# Fitting a helical minibinder to a HigB family toxin

How can a helical protein grip a surface on which oily side chains lie among charged ones? On this type II toxin-antitoxin HigB family toxin from Chitinophagaceae, the site consists largely of strands and loops that mix leucines and aromatic rings with arginines and an aspartate. Covering nonpolar groups releases water favorably, but covering a charge or an exposed backbone group is costly unless it gains a polar partner.

Target sequence: MRLLARPIVNDFIRKHPPASVPLNDWFRKTEKADWRDFVHVKETFNSCDGIGNDRYVFNIGGNNYCVVAMINFRARFVYIRGVLTHAEYDSMRGKLDSL

Starting binder, 93 residues: SEEERKQLKEIKEEAAKAIEIIEEYEAESDKKKQLEILGRLLEAIQAIFSYDIKKPPAYLDRLQELIGRLLDAIDANDPDEIRRVKNEMKALV

In silico complex, binder last:
Amino acid sequence: MRLLARPIVNDFIRKHPPASVPLNDWFRKTEKADWRDFVHVKETFNSCDGIGNDRYVFNIGGNNYCVVAMINFRARFVYIRGVLTHAEYDSMRGKLDSL
Amino acid sequence: SEEERKQLKEIKEEAAKAIEIIEEYEAESDKKKQLEILGRLLEAIQAIFSYDIKKPPAYLDRLQELIGRLLDAIDANDPDEIRRVKNEMKALV
Repeated sequence: MRLLARPIVNDFIRKHPPASVPLNDWFRKTEKADWRDFVHVKETFNSCDGIGNDRYVFNIGGNNYCVVAMINFRARFVYIRGVLTHAEYDSMRGKLDSL
Repeated sequence: SEEERKQLKEIKEEAAKAIEIIEEYEAESDKKKQLEILGRLLEAIQAIFSYDIKKPPAYLDRLQELIGRLLDAIDANDPDEIRRVKNEMKALV
């Protein structure tokens, strides 16, 4: 998949150094992936959920972090919208599809 | 069909919007503002791929190929390739 807006994740890692290993693993797996639909996404990341408006939430680092991304399967891109701690994710429920 | 002709007209309109947004992206030097412009560009690209045409004309195949090159050039931070792809897209519209 084509990964877009990578600086968002790198900025998060600077603020949350323990996130580096699991988020870089997410980068590597996503870059290598050829996702044709959501079933293929779940084969790579079983805990991934669709949240509407072509947005998806990835649980990363044993549910410590969440990546919110827009995925277009026809154009084969993953557009990173945000990275959240679990606490931030819980506080933003109902607003994540607008990111 | 008449429905497909309407969809192709809409695709051309979205492609023209995308070209204008690419020009904004090229002109912007502030990285934060570039990310905002990128978001608008990707929404326009998503709109282009939202149509379902059973027998796509060569024009649509070429446009989709150029969008793939554009996204690769953006990921690689290659401004010369972005400009080349933009000019090829202009020639199609």

All structures and outcomes here were computed, and none was measured in an assay. The starting binder met the target mainly through helices 2 and 3. Each variant was built on the best design so far, called the incumbent, and compared with it.

## Variant 1

The substitution Q to K at position 46, in the binder's helix 2, left predicted affinity about the same. Q46 had hydrogen bonded to the target's D54, and K46 lay against that aspartate and formed a salt bridge. Charged groups are costly to pull from water, which may have offset the added attraction. The starting design remained the incumbent.

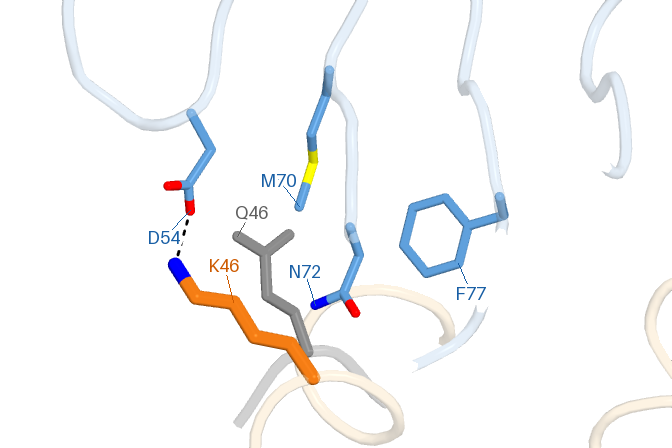
Q to K at position 46 near target D54, M70, N72 and F77, with the old side chain gray, the new one orange and the target's residues blue. Only one of the repeated predictions is pictured each time, with dashes for its possible hydrogen bonds; the description keeps to bonds found in a majority of the models.

## Variant 2

Combining Q to K at position 46 with F to Y at position 49, both in helix 2, gave higher predicted affinity. K46 again formed a salt bridge with target D54. Like F49, Y49 rested against target R74 and A75 and made a backbone hydrogen bond to R74. Elsewhere, binder D72 gained close contact with target R2.

Since K46 alone had been neutral, the tyrosine probably contributed, by itself or together with the lysine. Its hydroxyl may suit this polar loop, though it showed no new bond. Both substitutions entered the incumbent.

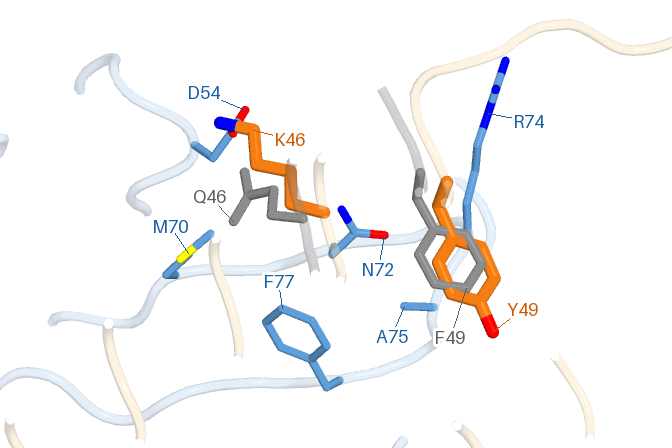
Q to K at position 46 and F to Y at position 49, with target D54, M70, N72, R74, A75 and F77.

## Variant 3

Predicted affinity was far lower with S to Y at position 50 and L to D at position 71, and the pair was discarded. S50, in helix 2, had only grazed target R74, while L71, in helix 3, had nestled against target R2 and F77. The variant could not be placed reliably on the target. Burying a carboxylate beside F77 could be costly, and tyrosine could crowd the R74 loop, but the two effects were not separated.

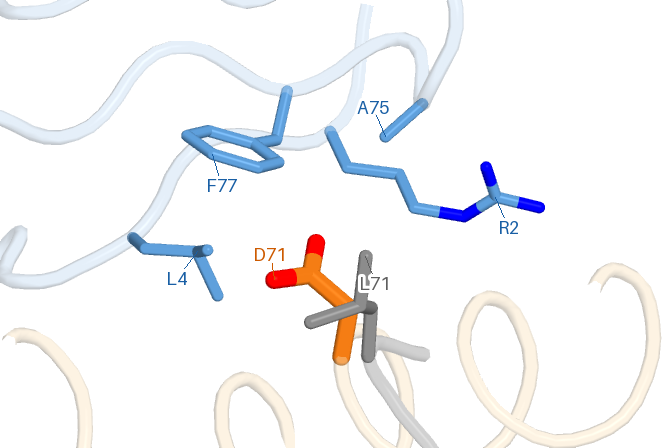
L to D at position 71, with the variant laid onto the earlier design's pose, beside target R2, L4, A75 and F77.

## Variant 4

Changing G to D at position 68, in helix 3, made predicted affinity far lower. G68 had formed a backbone hydrogen bond with target R2, whereas D68 hardly reached that residue. Binder D72 also lost its close packing with R2, although binder E43 gained contact with target M70. Aspartate might seem a natural partner for arginine, but glycine's lack of a side chain probably allowed a closer approach. G68 stayed.

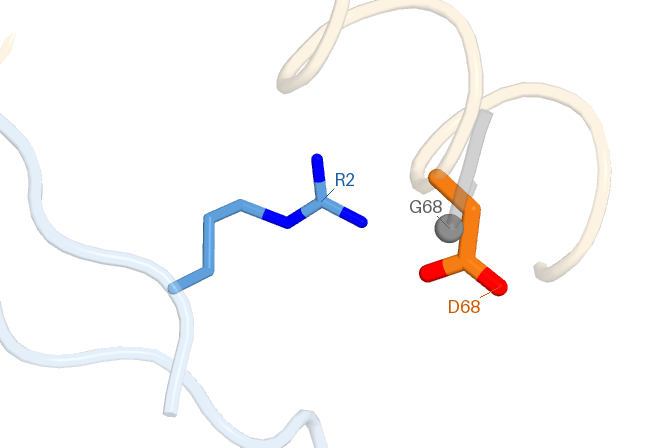
G to D at position 68, beside target R2.

## Variant 5

With D to S at position 75, also in helix 3, predicted affinity was higher. D75 had formed a salt bridge with target R6, and S75 instead hydrogen bonded to the backbone of target L3. A small, neutral hydroxyl may fit against this strand at less cost in lost hydration than a carboxylate. This variant became the incumbent.

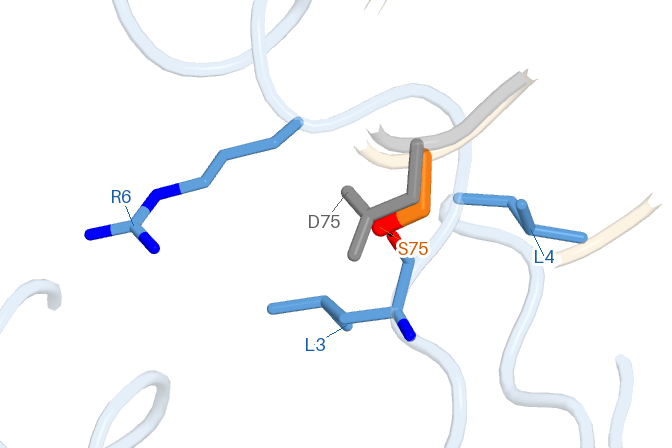
D to S at position 75, with target L3, L4 and R6.

## Variant 6

Replacing A with E at position 16, in helix 1, made no appreciable difference to predicted affinity. Neither residue kept steady contact with the target, so the added charge had no evident partner there. The incumbent kept A16.

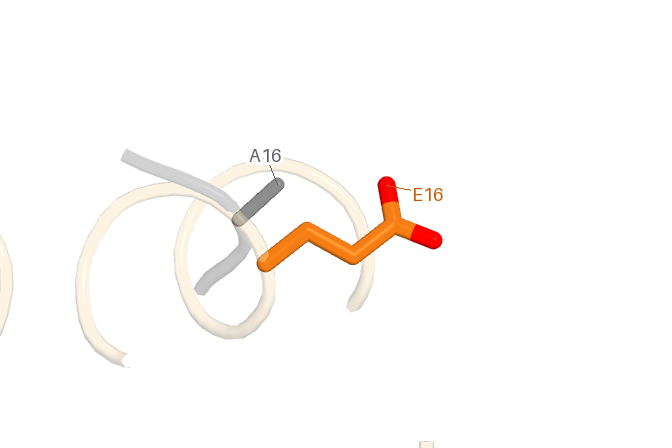
A to E at position 16, with no target residue close enough to be drawn.

## Variant 7

The substitution A for L, that is, L to A at position 38 in helix 2, resulted in far lower predicted affinity. L38 had lain against the ring of target Y79, and with alanine no dependable binding arrangement emerged. A methyl group probably could not cover the ring as leucine's branched side chain had. L38 was retained.

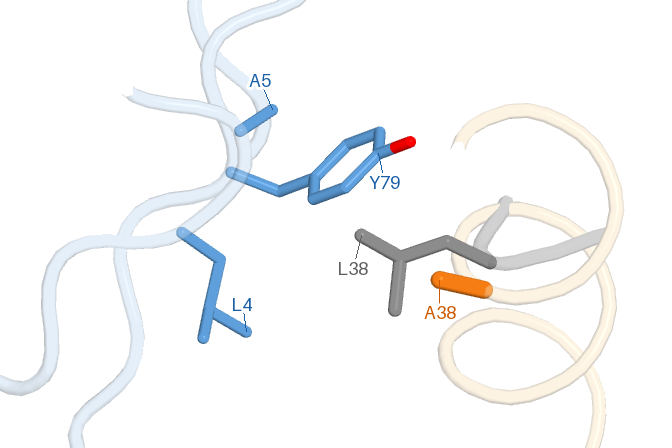
L to A at position 38, with target L4, A5 and Y79.

## Variant 8

Predicted affinity was lower after L to A at position 42, one turn further along helix 2. L42 had spanned target L4, F77 and Y79, whereas A42 still touched the aromatic residues but lost L4. Binder E43 and K46 gained contact with target M70, and binder I45 with target F77. These additions apparently did not make up for leucine's nonpolar bulk, and the incumbent stood.

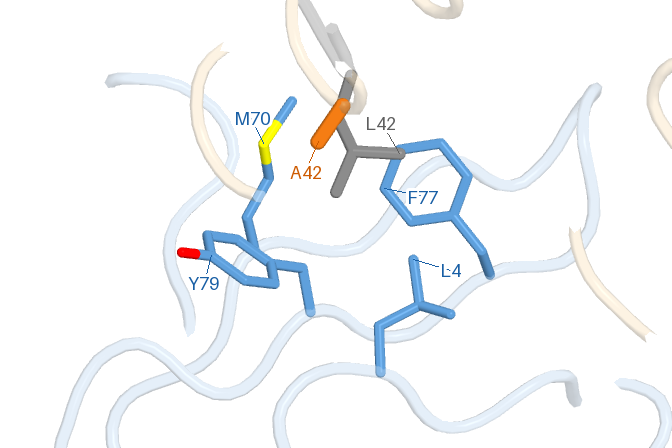
L to A at position 42, with target L4, M70, F77 and Y79.

## Variant 9

Changing L to Q at position 71, in helix 3, gave far lower predicted affinity. Leucine had fitted against target R2 and F77, but the glutamine variant had no trustworthy modelled position on the target. Glutamine is uncharged and similar in size, so the loss suggests a need for a nonpolar surface of the right shape. It also showed that changing this position alone could do damage like that in variant 3. L71 stayed.

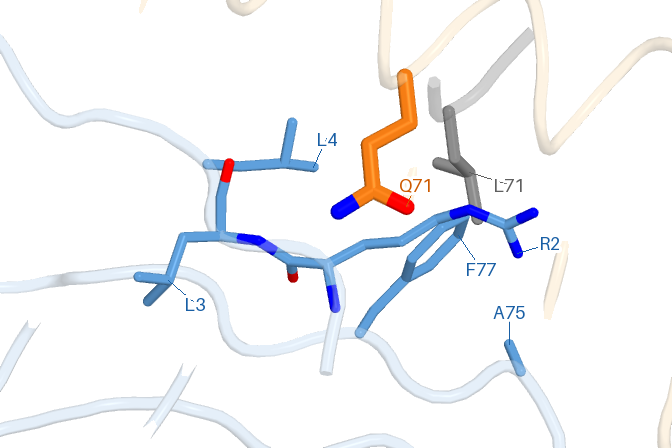
L to Q at position 71, with target R2, L3, L4, A75 and F77.

## Variant 10

The substitution K to L at position 31, in helix 2, produced higher predicted affinity. K31 had made no lasting contact with the target, whereas L31 settled against target P7. Proline's ring offers a nonpolar surface that suits leucine, so the gain probably came from extending the hydrophobic interface to this target helix. L31 was carried forward in the new incumbent.

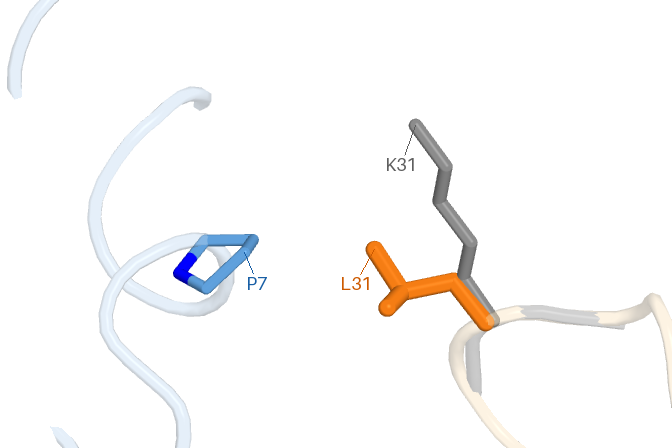
K to L at position 31, beside target P7.

## Variant 11

Predicted affinity was essentially unchanged by P to L at position 79, in the binder's helix 4. Neither proline nor leucine engaged the target consistently. Unlike L31, this leucine found no target surface to cover, and it was not adopted.

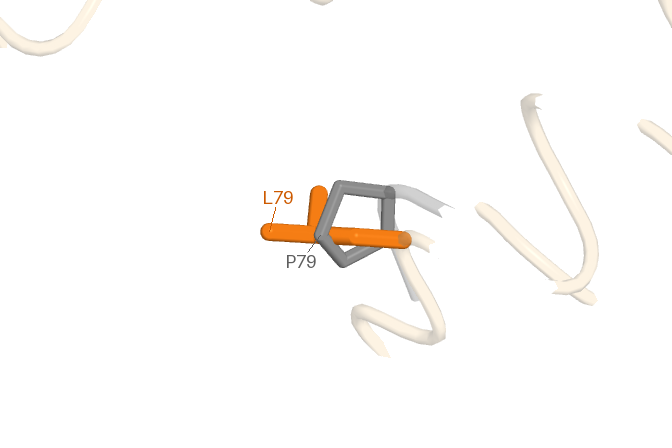
P to L at binder position 79, with no target residue near enough to show.

## Variant 12

Changing L to Y at position 38, in helix 2, left predicted affinity far lower. Where leucine had met target Y79, a second ring might have offered aromatic stacking, but the variant's placement on the target was uncertain. Together with the alanine result, this suggests a space fitted to leucine, which a small side chain underfills and a large, rigid one crowds. The incumbent was kept.

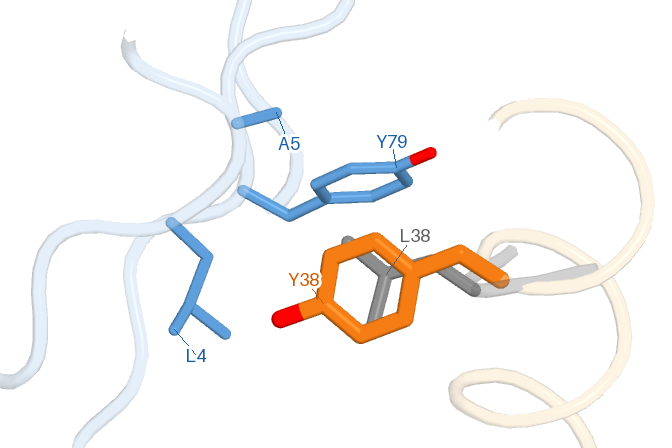
L to Y at position 38, with target L4, A5 and Y79.

## Variant 13

Together, E to A at position 36 in helix 2 and I to A at position 82 in helix 4 left predicted affinity about level. Neither position had persistent target contact before or after, which fits the lack of effect. Neither alanine was carried forward.

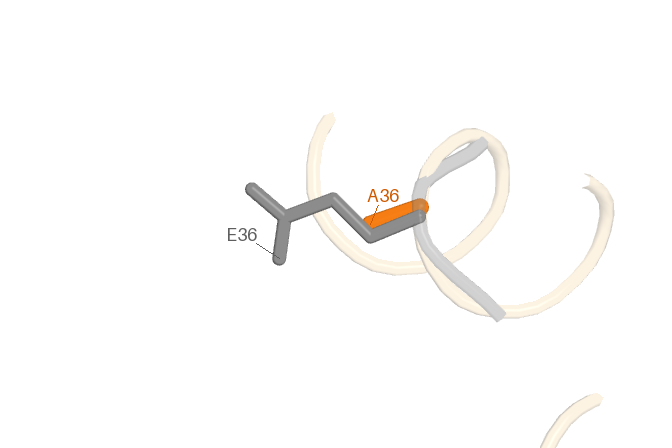
E to A at position 36, with no target residue within drawing range.

## Variant 14

With D to Q at position 61, predicted affinity held roughly steady. Although this position lies in helix 3, which carries part of the interface, neither side chain made regular contact with the target. Removing the charge appeared to matter little, and D61 remained.

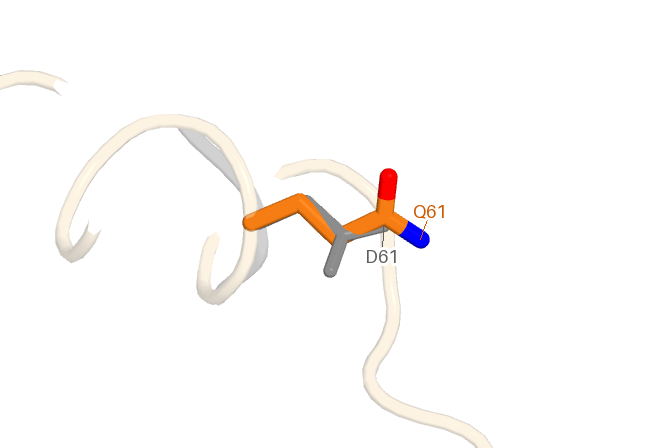
D to Q at position 61, with no target residue close enough to appear.

## Variant 15

Far lower predicted affinity followed L to R at position 42, in helix 2. Leucine had sat among target L4, F77 and Y79, and the arginine variant yielded no convincing complex. Alanine had probably underfilled this nonpolar patch, while arginine would force a long, charged side chain into it, a plausible reason for the greater loss. L42 was kept.

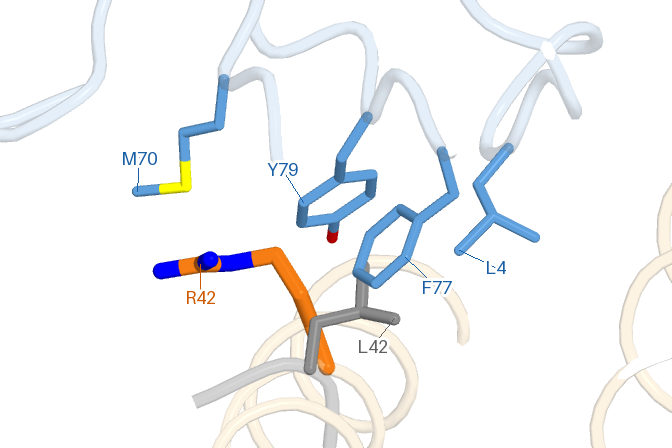
L to R at position 42, with target L4, M70, F77 and Y79.

## Variant 16

The substitution L to V at position 71, in helix 3, gave far lower predicted affinity. V71 kept contact with target R2 and touched target L4, but lost leucine's contact with target F77. Being nonpolar was therefore not enough. Valine is shorter and less comfortable in a helix, and the results at this position suggest a need for both leucine's oiliness and its reach. The incumbent stood.

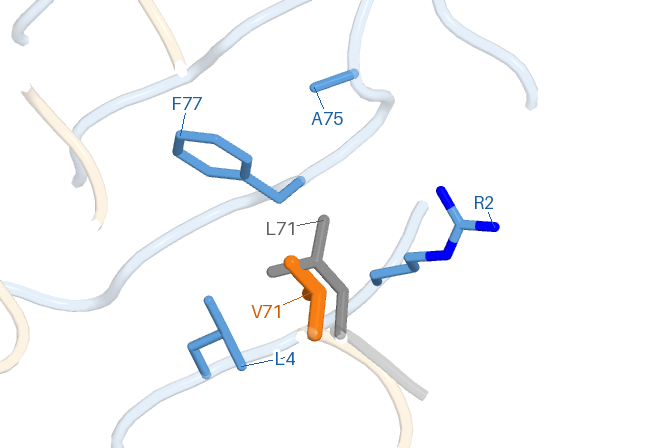
L to V at position 71, with target R2, L4, A75 and F77.

## The best design

The best design was variant 10, which carried K to L at position 31, Q to K at position 46, F to Y at position 49 and D to S at position 75. Its predicted affinity was far higher than that of the starting binder, and its interface was modelled with confidence.

Final sequence: SEEERKQLKEIKEEAAKAIEIIEEYEAESDLKKQLEILGRLLEAIKAIYSYDIKKPPAYLDRLQELIGRLLDAISANDPDEIRRVKNEMKALV

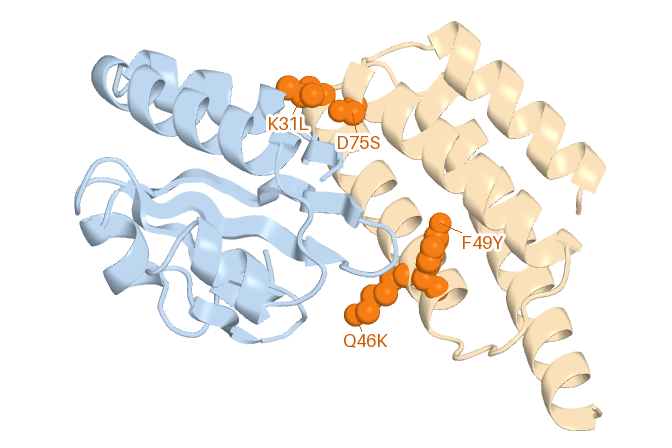
The whole final complex, with the target pale blue, the binder pale orange and the side chains that differ from the start as orange spheres.

## What this target wants from a binder

The predictions favored a closely fitted hydrophobic center: binder L38 against target Y79, L42 against target L4, F77 and Y79, and L71 against target R2 and F77. Binder L31 extended this surface to target P7. Binder L35 met target A5 and I8 and made a backbone hydrogen bond to target Y79, while binder I74 touched target L4, though neither was varied.

Around that center, the predictions favored glycine at binder position 68 beside target R2, and serine at 75 for the backbone of target L3. They also favored the combination of K46, paired with target D54, and Y49, lying against target R74 and A75. Binder Y51 supplied a backbone hydrogen bond to target R74, and binder D72 a salt bridge to target R2, both untested by substitution.

The predictions argued against shrinking the central leucines, enlarging position 38 to tyrosine, putting charged or polar groups at 42 or 71, and adding aspartate at 68. Substitutions that neither made nor broke a target contact away from the site brought no predicted gain, and a salt bridge was no guarantee of higher predicted affinity.